User: Which surface of the target does this 85-residue minibinder cover? The target is a peptidase inhibitor family I36 protein from an unclassified Actinomadura.

Target: MGSTRHRVTRATMVGAIATGILVAAGPVAQAAPVLKDPPCNRGEVCLYRSNQLLTKIPPVRPGECKSVNRSYDYIRNLSDVSQRAWSGNYCEGASTLVIPGQSTYVNFKWSVGGWP

Starting binder: MSDLEKVRKILEEVAKGEVKIEVDEENGIFTLRLPTAEERRRKAKEAFDKLGEEYGENVEMLWYADGTAEITVFAKDEDIYVLFI

Predicted complex (target, then binder):
Amino acid sequence: MGSTRHRVTRATMVGAIATGILVAAGPVAQAAPVLKDPPCNRGEVCLYRSNQLLTKIPPVRPGECKSVNRSYDYIRNLSDVSQRAWSGNYCEGASTLVIPGQSTYVNFKWSVGGWP
Amino acid sequence: MSDLEKVRKILEEVAKGEVKIEVDEENGIFTLRLPTAEERRRKAKEAFDKLGEEYGENVEMLWYADGTAEITVFAKDEDIYVLFI
């Protein structure tokens, strides 16, 4: 968990340079989106909709809430603190914990809150 | 109509004559002072929703534990801030 696996650790399919020779040349189709040259910097929390960056913010502190007016479906937590992705605005409804270094698809969330 | 005036009119609907809207036109800052966190949250939610109707994706809100809220409107020529304190 302390390696690069949290960012983008999936085995790359780029090894297709030796296509047809590599036994492990698997399908390039992954469930996760392909994020070209992600704009998210270290120490930031970045929210995406349909592979487009919506906003990037410093991590939200405990008791704080950042609401957006367009739902996000992917969150990258490149900060050192845990975040919560909330289904409603104002950090209401169901939440998903996003630990430091984690990037994950979420089911159209509307706010980000700090841990706890 | 200017974005400052649009925002002011929306905030007047939110305030409903119940709270004074302090305006710093030079810096694009509106301030509403409310006595409790619950009232701040309620008015901030209403303002965020109404500003979102006008500005779409160009509105964000940061909400503090004490109910203080900062709404940012990314208007064409300037950013406009609405503070609930």
């Amino acid at each position: 968990m302390g390696s690069t696996r949290h960012r983008v650790t999936r085995a790359t399919m780029v090894g297709a340079i030796a296509t047809g020779i590599l036994v492990a040349a698997g399908p390039v189709a992954q469930a996760a989106p392909v994020l070209k040259d992600p704009p998210c910097n270290r120490g930031e929390v970045c929210l995406y909709r349909s592979n487009q960056l919506l906003t990037k913010i410093p991590p939200v502190r405990p008791g704080e809430c950042k609401s957006v007016n367009r739902s996000y479906d992917y969150i990258r937590n490149l900060s050192d603190v845990s975040q919560r992705a909330w289904s409603g605005n104002y950090c209401e409804g169901a939440s998903t914990l996003v630990i430091p270094g984690q990037s994950t698809y979420v089911n159209f969330k509307w706010s980000v809150g700090g841990w706890p | 109509m200017s974005d400052l005036e649009k925002v002011r009119k929306i905030l007047e609907e939110v305030a409903k004559g119940e709270v004074k809207i302090e305006v710093d036109e030079e810096n694009g800052i509106f301030t509403l002072r409310l006595p409790t966190a619950e009232e701040r949250r309620r008015k901030a939610k209403e303002a965020f929703d109404k500003l979102g109707e006008e500005y779409g994706e160009n509105v964000e809100m940061l909400w503090y534990a004490d109910g203080t809220a900062e709404i940012t409107v990314f208007a064409k020529d300037e950013d406009i801030y609405v503070l609930f304190i």

Model: It covers the target strand from Glu64 to Val68, nearby Thr55, and loop residues including Gly63, Asn69, Arg70, Tyr90 and Glu92. The binder's third strand pairs with that strand, while its second helix lies against the target's Tyr90. None of these binders has been made or assayed, so structures and outcomes alike are computed.

User: What is the verdict on the binder mutations p.Phe48Ser/p.Glu57Ile?

Model: Predicted to be detrimental against the starting design. The binder's helical Phe48 rests on target Ser67, Val68, Asn69 and Tyr90, and its loop residue Glu57 forms a salt bridge with target Arg70. The variant cannot be placed reliably; losing either the ring or the charge could be responsible.

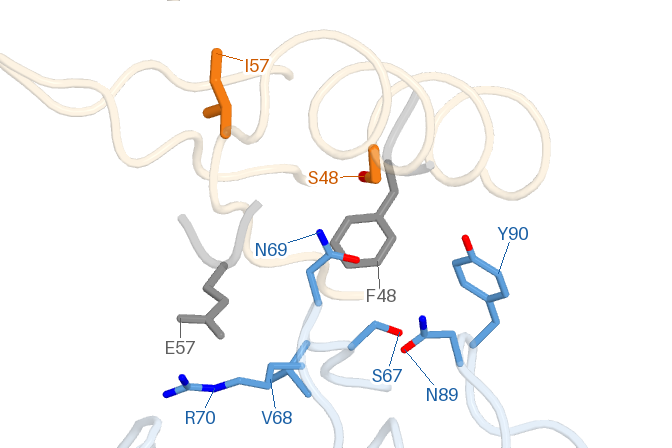
Mutations p.Phe48Ser/p.Glu57Ile are overlaid on the earlier pose near target Arg70 and Tyr90, with old side chains gray, new ones orange and target residues blue. Here and below, any dashes link polar atoms that lie close in one sampled model; the discussion ignores those that don't recur across predictions.

User: In the model, does p.Met61Phe tighten or loosen the complex?

Model: Neither appreciably. This third-strand position keeps its backbone hydrogen bond to target Ser67 and its contact with Tyr90. The ring adds packing on Ser67, but as the pose shifts, binder Trp63 stops packing against target Cys65 and Tyr90. Gains and losses may cancel.

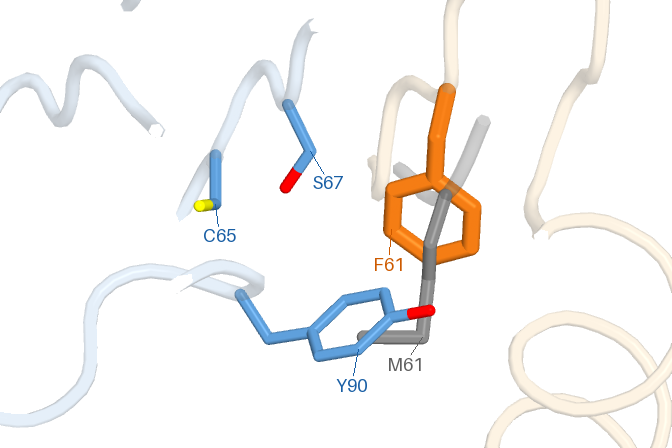
Mutation p.Met61Phe is shown with target Cys65, Ser67 and Tyr90.

User: Briefly, what does p.Glu57Asp/p.Leu62Arg do to binding?

Model: It impairs predicted binding, leaving no dependable pose. The shorter aspartate may struggle to reach target Arg70, while arginine puts a positive charge where binder Leu62 leans on target Lys66. This trial cannot separate the two.

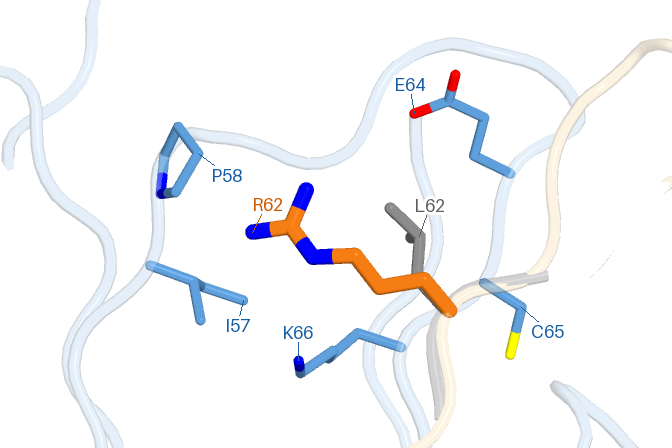
Mutation p.Leu62Arg is overlaid on the earlier pose near target Glu64 and Lys66.

User: Can p.Met61Val be regarded as beneficial?

Model: No, it is predicted to be detrimental, and its placement is uncertain. Methionine and phenylalanine both reach target Tyr90 from here, so valine is plausibly too short.

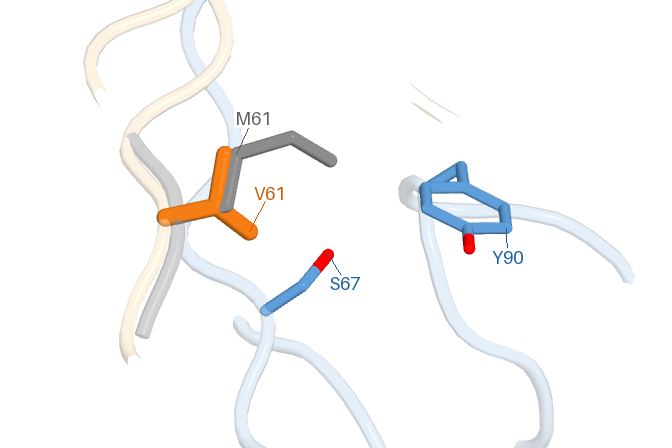
Mutation p.Met61Val is overlaid on the earlier pose beside target Ser67 and Tyr90.

User: Does the p.Glu57Arg/p.Glu60Met variant bind less well than the running best?

Model: Yes, less well in the model. Binder Glu57 pairs with target Arg70, and binder Glu60, on the third strand, bonds to target Thr55 and Lys66. No trustworthy pose emerges, perhaps because two basic target residues lose their acidic partners.

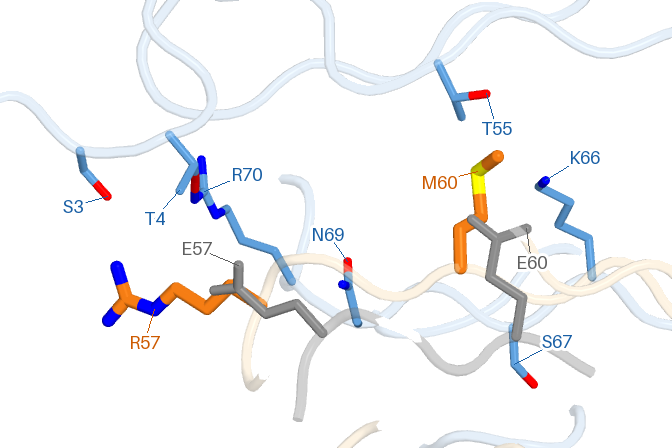
Mutations p.Glu57Arg/p.Glu60Met are shown with target Thr55, Lys66 and Arg70.

User: Assess whether p.Asp49Glu damages binding.

Model: It doesn't; predicted binding improves greatly, making this the running best. Either acid hydrogen-bonds from the second helix to target Tyr90. The pose shifts, and binder Trp63 loses its packing against target Cys65. Glutamate's extra reach may allow better geometry, but the contacts alone don't explain so large a gain.

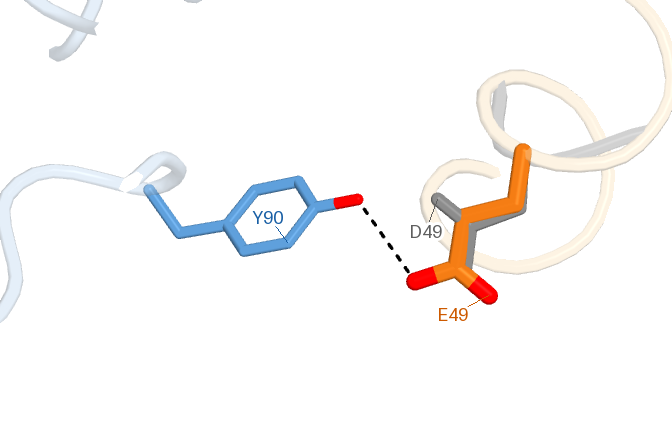
Mutation p.Asp49Glu is shown beside target Tyr90, with the old binder overlaid on the new pose.

User: What is the verdict on p.Phe48Ala?

Model: Strongly detrimental, by prediction, with no reliable pose. A methyl group probably cannot replace the ring's broad cover of target Ser67, Val68, Asn69 and Tyr90. That also fits the earlier trial with serine here.

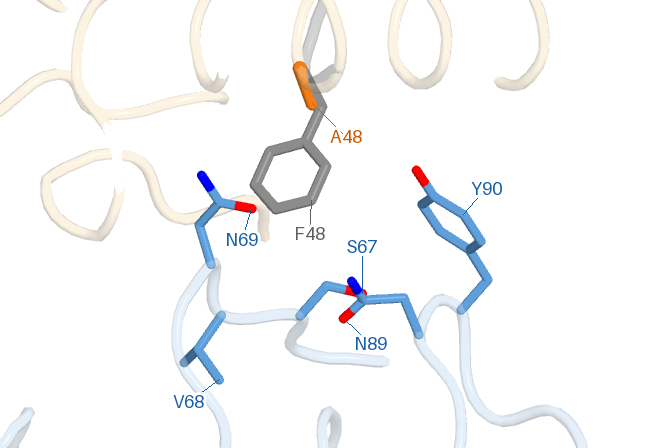
Mutation p.Phe48Ala is overlaid on the earlier pose near target Ser67, Val68, Asn69 and Tyr90.

User: Does p.Gly28Ala/p.Ala65Pro tighten or loosen the modelled complex?

Model: It tightens the modelled complex, and both mutations are carried forward. Binder position 28, on the second strand, has no lasting target contact either way. Proline, like alanine, touches target Gly63, and in the shifted pose binder Tyr64 regains contact with target Glu64. Proline may stiffen its loop, though neither mutation can be credited alone.

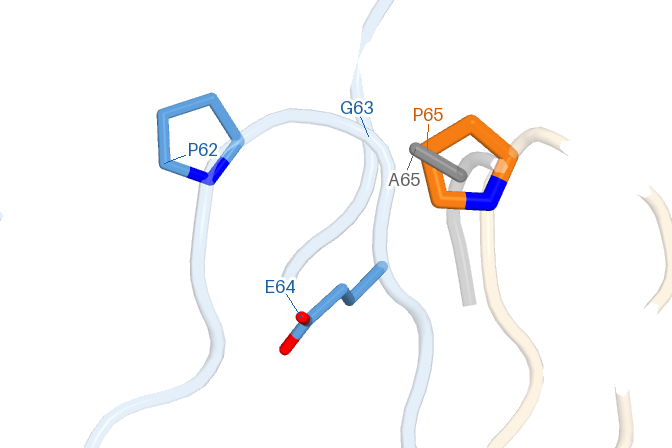
Mutation p.Ala65Pro is shown near target Gly63 and Glu64, with the old binder overlaid on the new pose.

User: Briefly, how does p.Gly52Gln affect binding?

Model: It severely impairs predicted binding. In the running best, Gly52 on the second helix hydrogen-bonds through its backbone to target Asn69. The variant has no convincing placement, suggesting that this close approach leaves little room for a side chain.

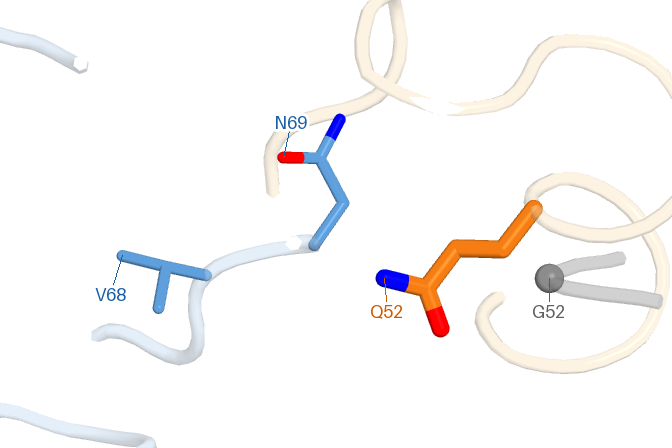
Mutation p.Gly52Gln is shown with target Val68 and Asn69.

User: Can p.Gly52Ser/p.Glu60Gly be considered beneficial?

Model: No, it is predicted to be very detrimental, and the pose is unresolved. Even serine may crowd target Asn69, while glycine cannot reproduce binder Glu60's bonds to target Thr55 and Lys66. Either could account for the loss.

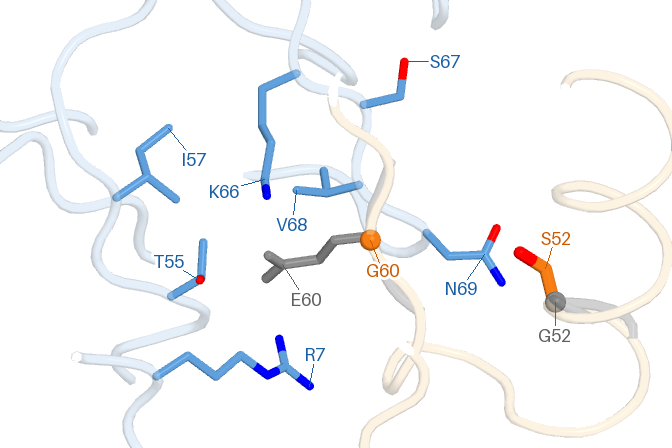
Mutations p.Gly52Ser/p.Glu60Gly are overlaid on the earlier pose near target Thr55, Lys66 and Asn69.

User: Does the p.Trp63Met variant bind less well than the running best?

Model: No, it is predicted to bind better and becomes the running best. This third-strand position keeps its backbone bond to target Cys65 but no longer touches Tyr90, while binder Lys45 recovers a salt bridge to target Glu92 seen in the starting design. A slimmer side chain may let the helix settle more favorably.

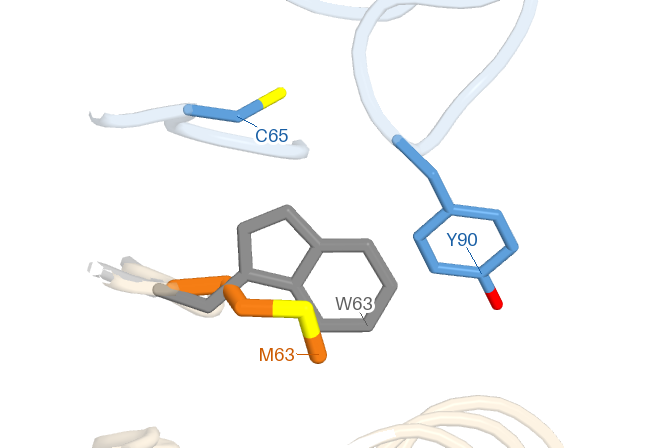
Mutation p.Trp63Met is shown with target Cys65 and Tyr90.

User: Assess whether p.Thr68Ser damages binding.

Model: It doesn't; computed binding is stable, and the running best stands. Neither residue makes steady target contact from the binder's fourth strand.

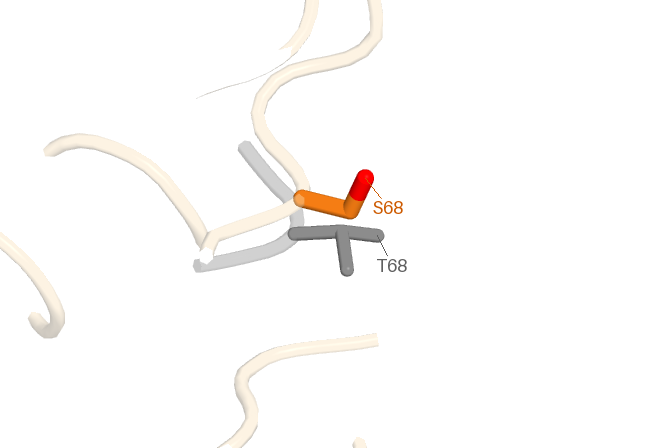
Mutation p.Thr68Ser is shown with no target residue close enough to draw.

User: And the verdict on p.Lys45Arg?

Model: Neutral in the prediction, so lysine stays. Although the pose shifts, arginine on the second helix likewise lies against target Tyr90 and pairs with Glu92. Either long, positive side chain seems adequate.

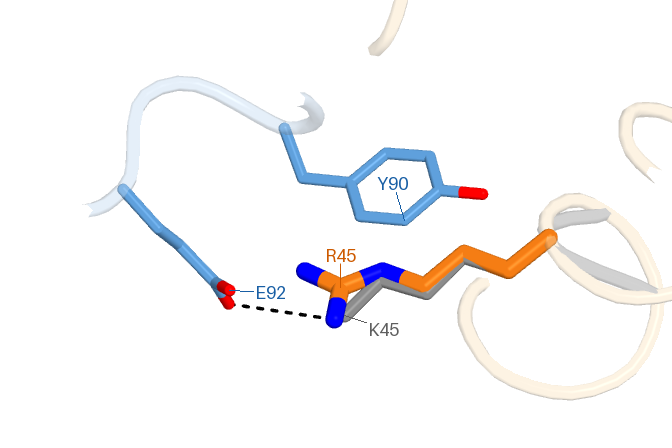
Mutation p.Lys45Arg is shown near target Tyr90 and Glu92, with the old binder overlaid on the new pose.

User: Does p.Glu60Arg/p.Pro65Phe tighten or loosen the complex?

Model: It greatly loosens the modelled complex, and no credible arrangement emerges. Arginine may repel target Lys66, which glutamate attracts, while phenylalanine trades proline's rigidity for bulk beside target Gly63. Their separate effects are unknown.

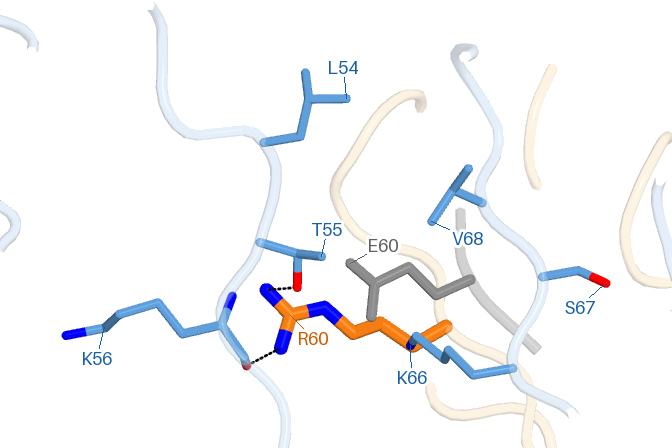
Mutation p.Glu60Arg is shown with target Thr55, Lys56 and Lys66.

User: Briefly, what about p.Lys76Ala and binding?

Model: Essentially no predicted effect, and it is not kept. This binder loop position has no persistent target contact with either side chain.

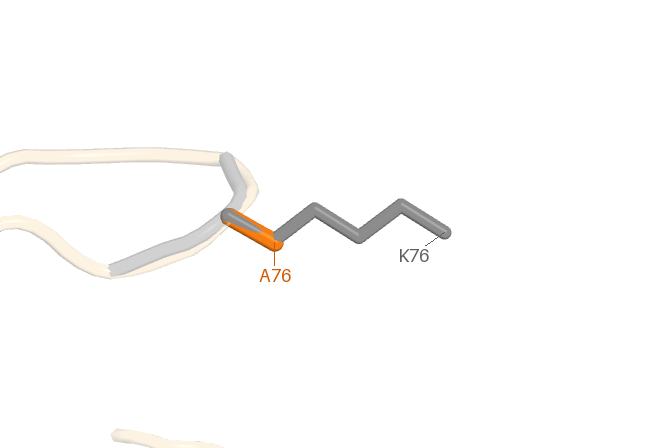
Mutation p.Lys76Ala is shown with the old binder overlaid on the new pose and no target residue nearby.

User: Can p.Gly52Pro/p.Pro65Lys be regarded as beneficial?

Model: No, it is highly detrimental in the model. Binder Pro52 touches target Asn69 but lacks glycine's backbone hydrogen bond. In the shifted pose, binder Lys65 gains a backbone bond to target Gly63, and both it and binder Met63 touch target Trp115. The lost bond, a helix distorted by proline or a looser loop could outweigh these additions.

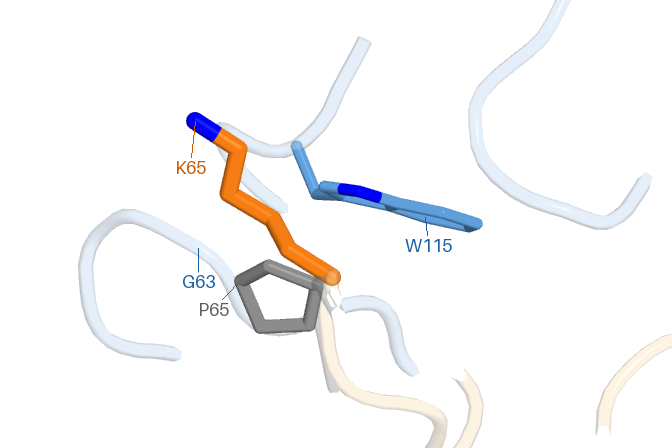
Mutation p.Pro65Lys is shown near target Gly63 and Trp115, with the old binder overlaid on the new pose.

User: Does the p.Ile21Val variant bind less well than the running best?

Model: No, about as well by prediction, so isoleucine remains. Neither residue consistently meets the target from this binder loop.

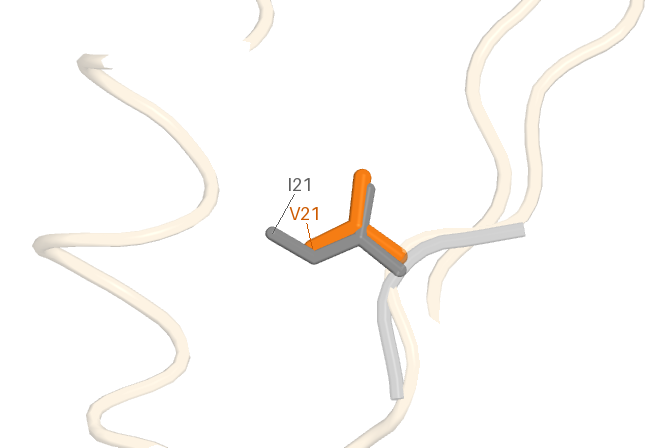
Mutation p.Ile21Val is shown with no target residue in drawing range.

User: Assess whether p.Met61Trp damages binding.

Model: It does; predicted binding suffers badly, and the pose becomes uncertain. Tryptophan may be too bulky to fit against target Tyr90 while preserving the backbone pairing with Ser67. With phenylalanine tolerated and valine unfavorable, this position appears to prefer an intermediate size.

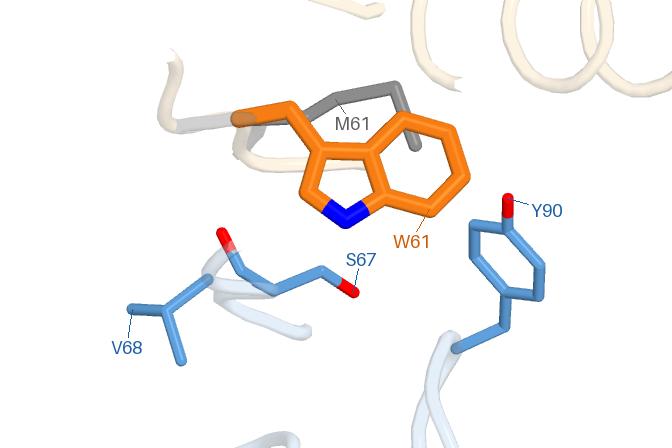
Mutation p.Met61Trp is overlaid on the earlier pose near target Ser67, Val68 and Tyr90.

User: What is the verdict on p.Glu78Gly?

Model: Predicted to be neutral, and it is not adopted. This binder loop position makes no steady target contact before or after. Binder Glu60 picks up contact with target Val68, without evident benefit.

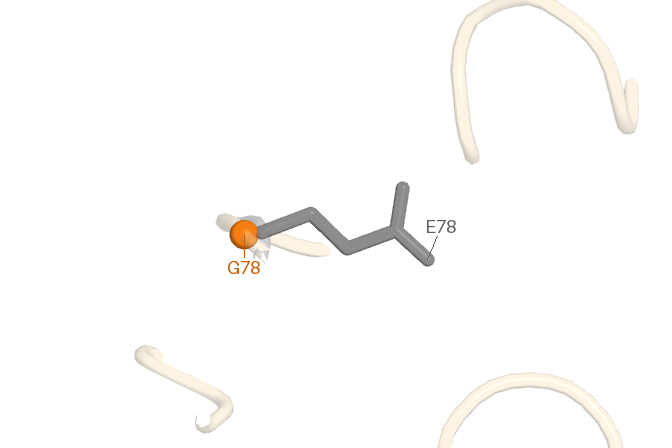
Mutation p.Glu78Gly is shown with the old binder overlaid on the new pose and no target residue nearby.

User: Which design is best overall?

Model: The one carrying p.Gly28Ala/p.Asp49Glu/p.Trp63Met/p.Ala65Pro. It is predicted to bind far better than the starting design, through a confidently modelled interface.

Its sequence: MSDLEKVRKILEEVAKGEVKIEVDEENAIFTLRLPTAEERRRKAKEAFEKLGEEYGENVEMLMYPDGTAEITVFAKDEDIYVLFI

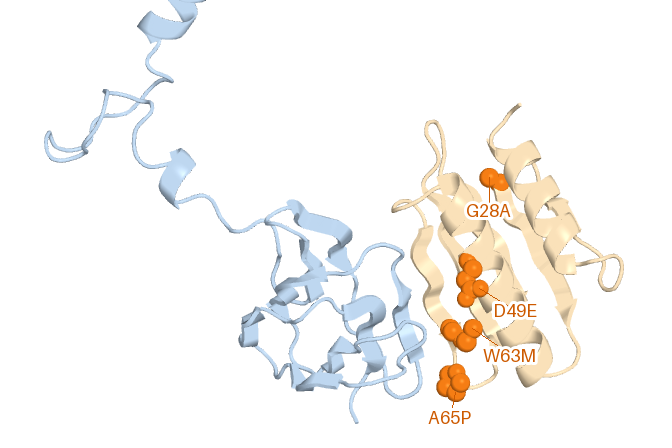
The final complex has the target in pale blue, the binder in pale orange and the changed side chains as orange spheres.

User: So what does this target want from a binder?

Model: The predictions favor a strand that pairs with target Ser67 and Cys65 through the backbones of binder positions 61 and 63, with methionine or phenylalanine at 61 and methionine over tryptophan at 63. On the binder's helix, they favor Phe48 for broad packing, Glu49 for bonding to target Tyr90, lysine or arginine at 45 for target Glu92, and Gly52 beside target Asn69.

Binder Glu57 and Glu60 complement target Arg70 and Lys66, and binder Pro65 seems to suit the loop by target Gly63, although these three are varied only in paired mutations. The predictions argue against shrinking binder Phe48, replacing Gly52, putting valine or tryptophan at 61 and, less certainly, facing the target's basic residues with positive charges.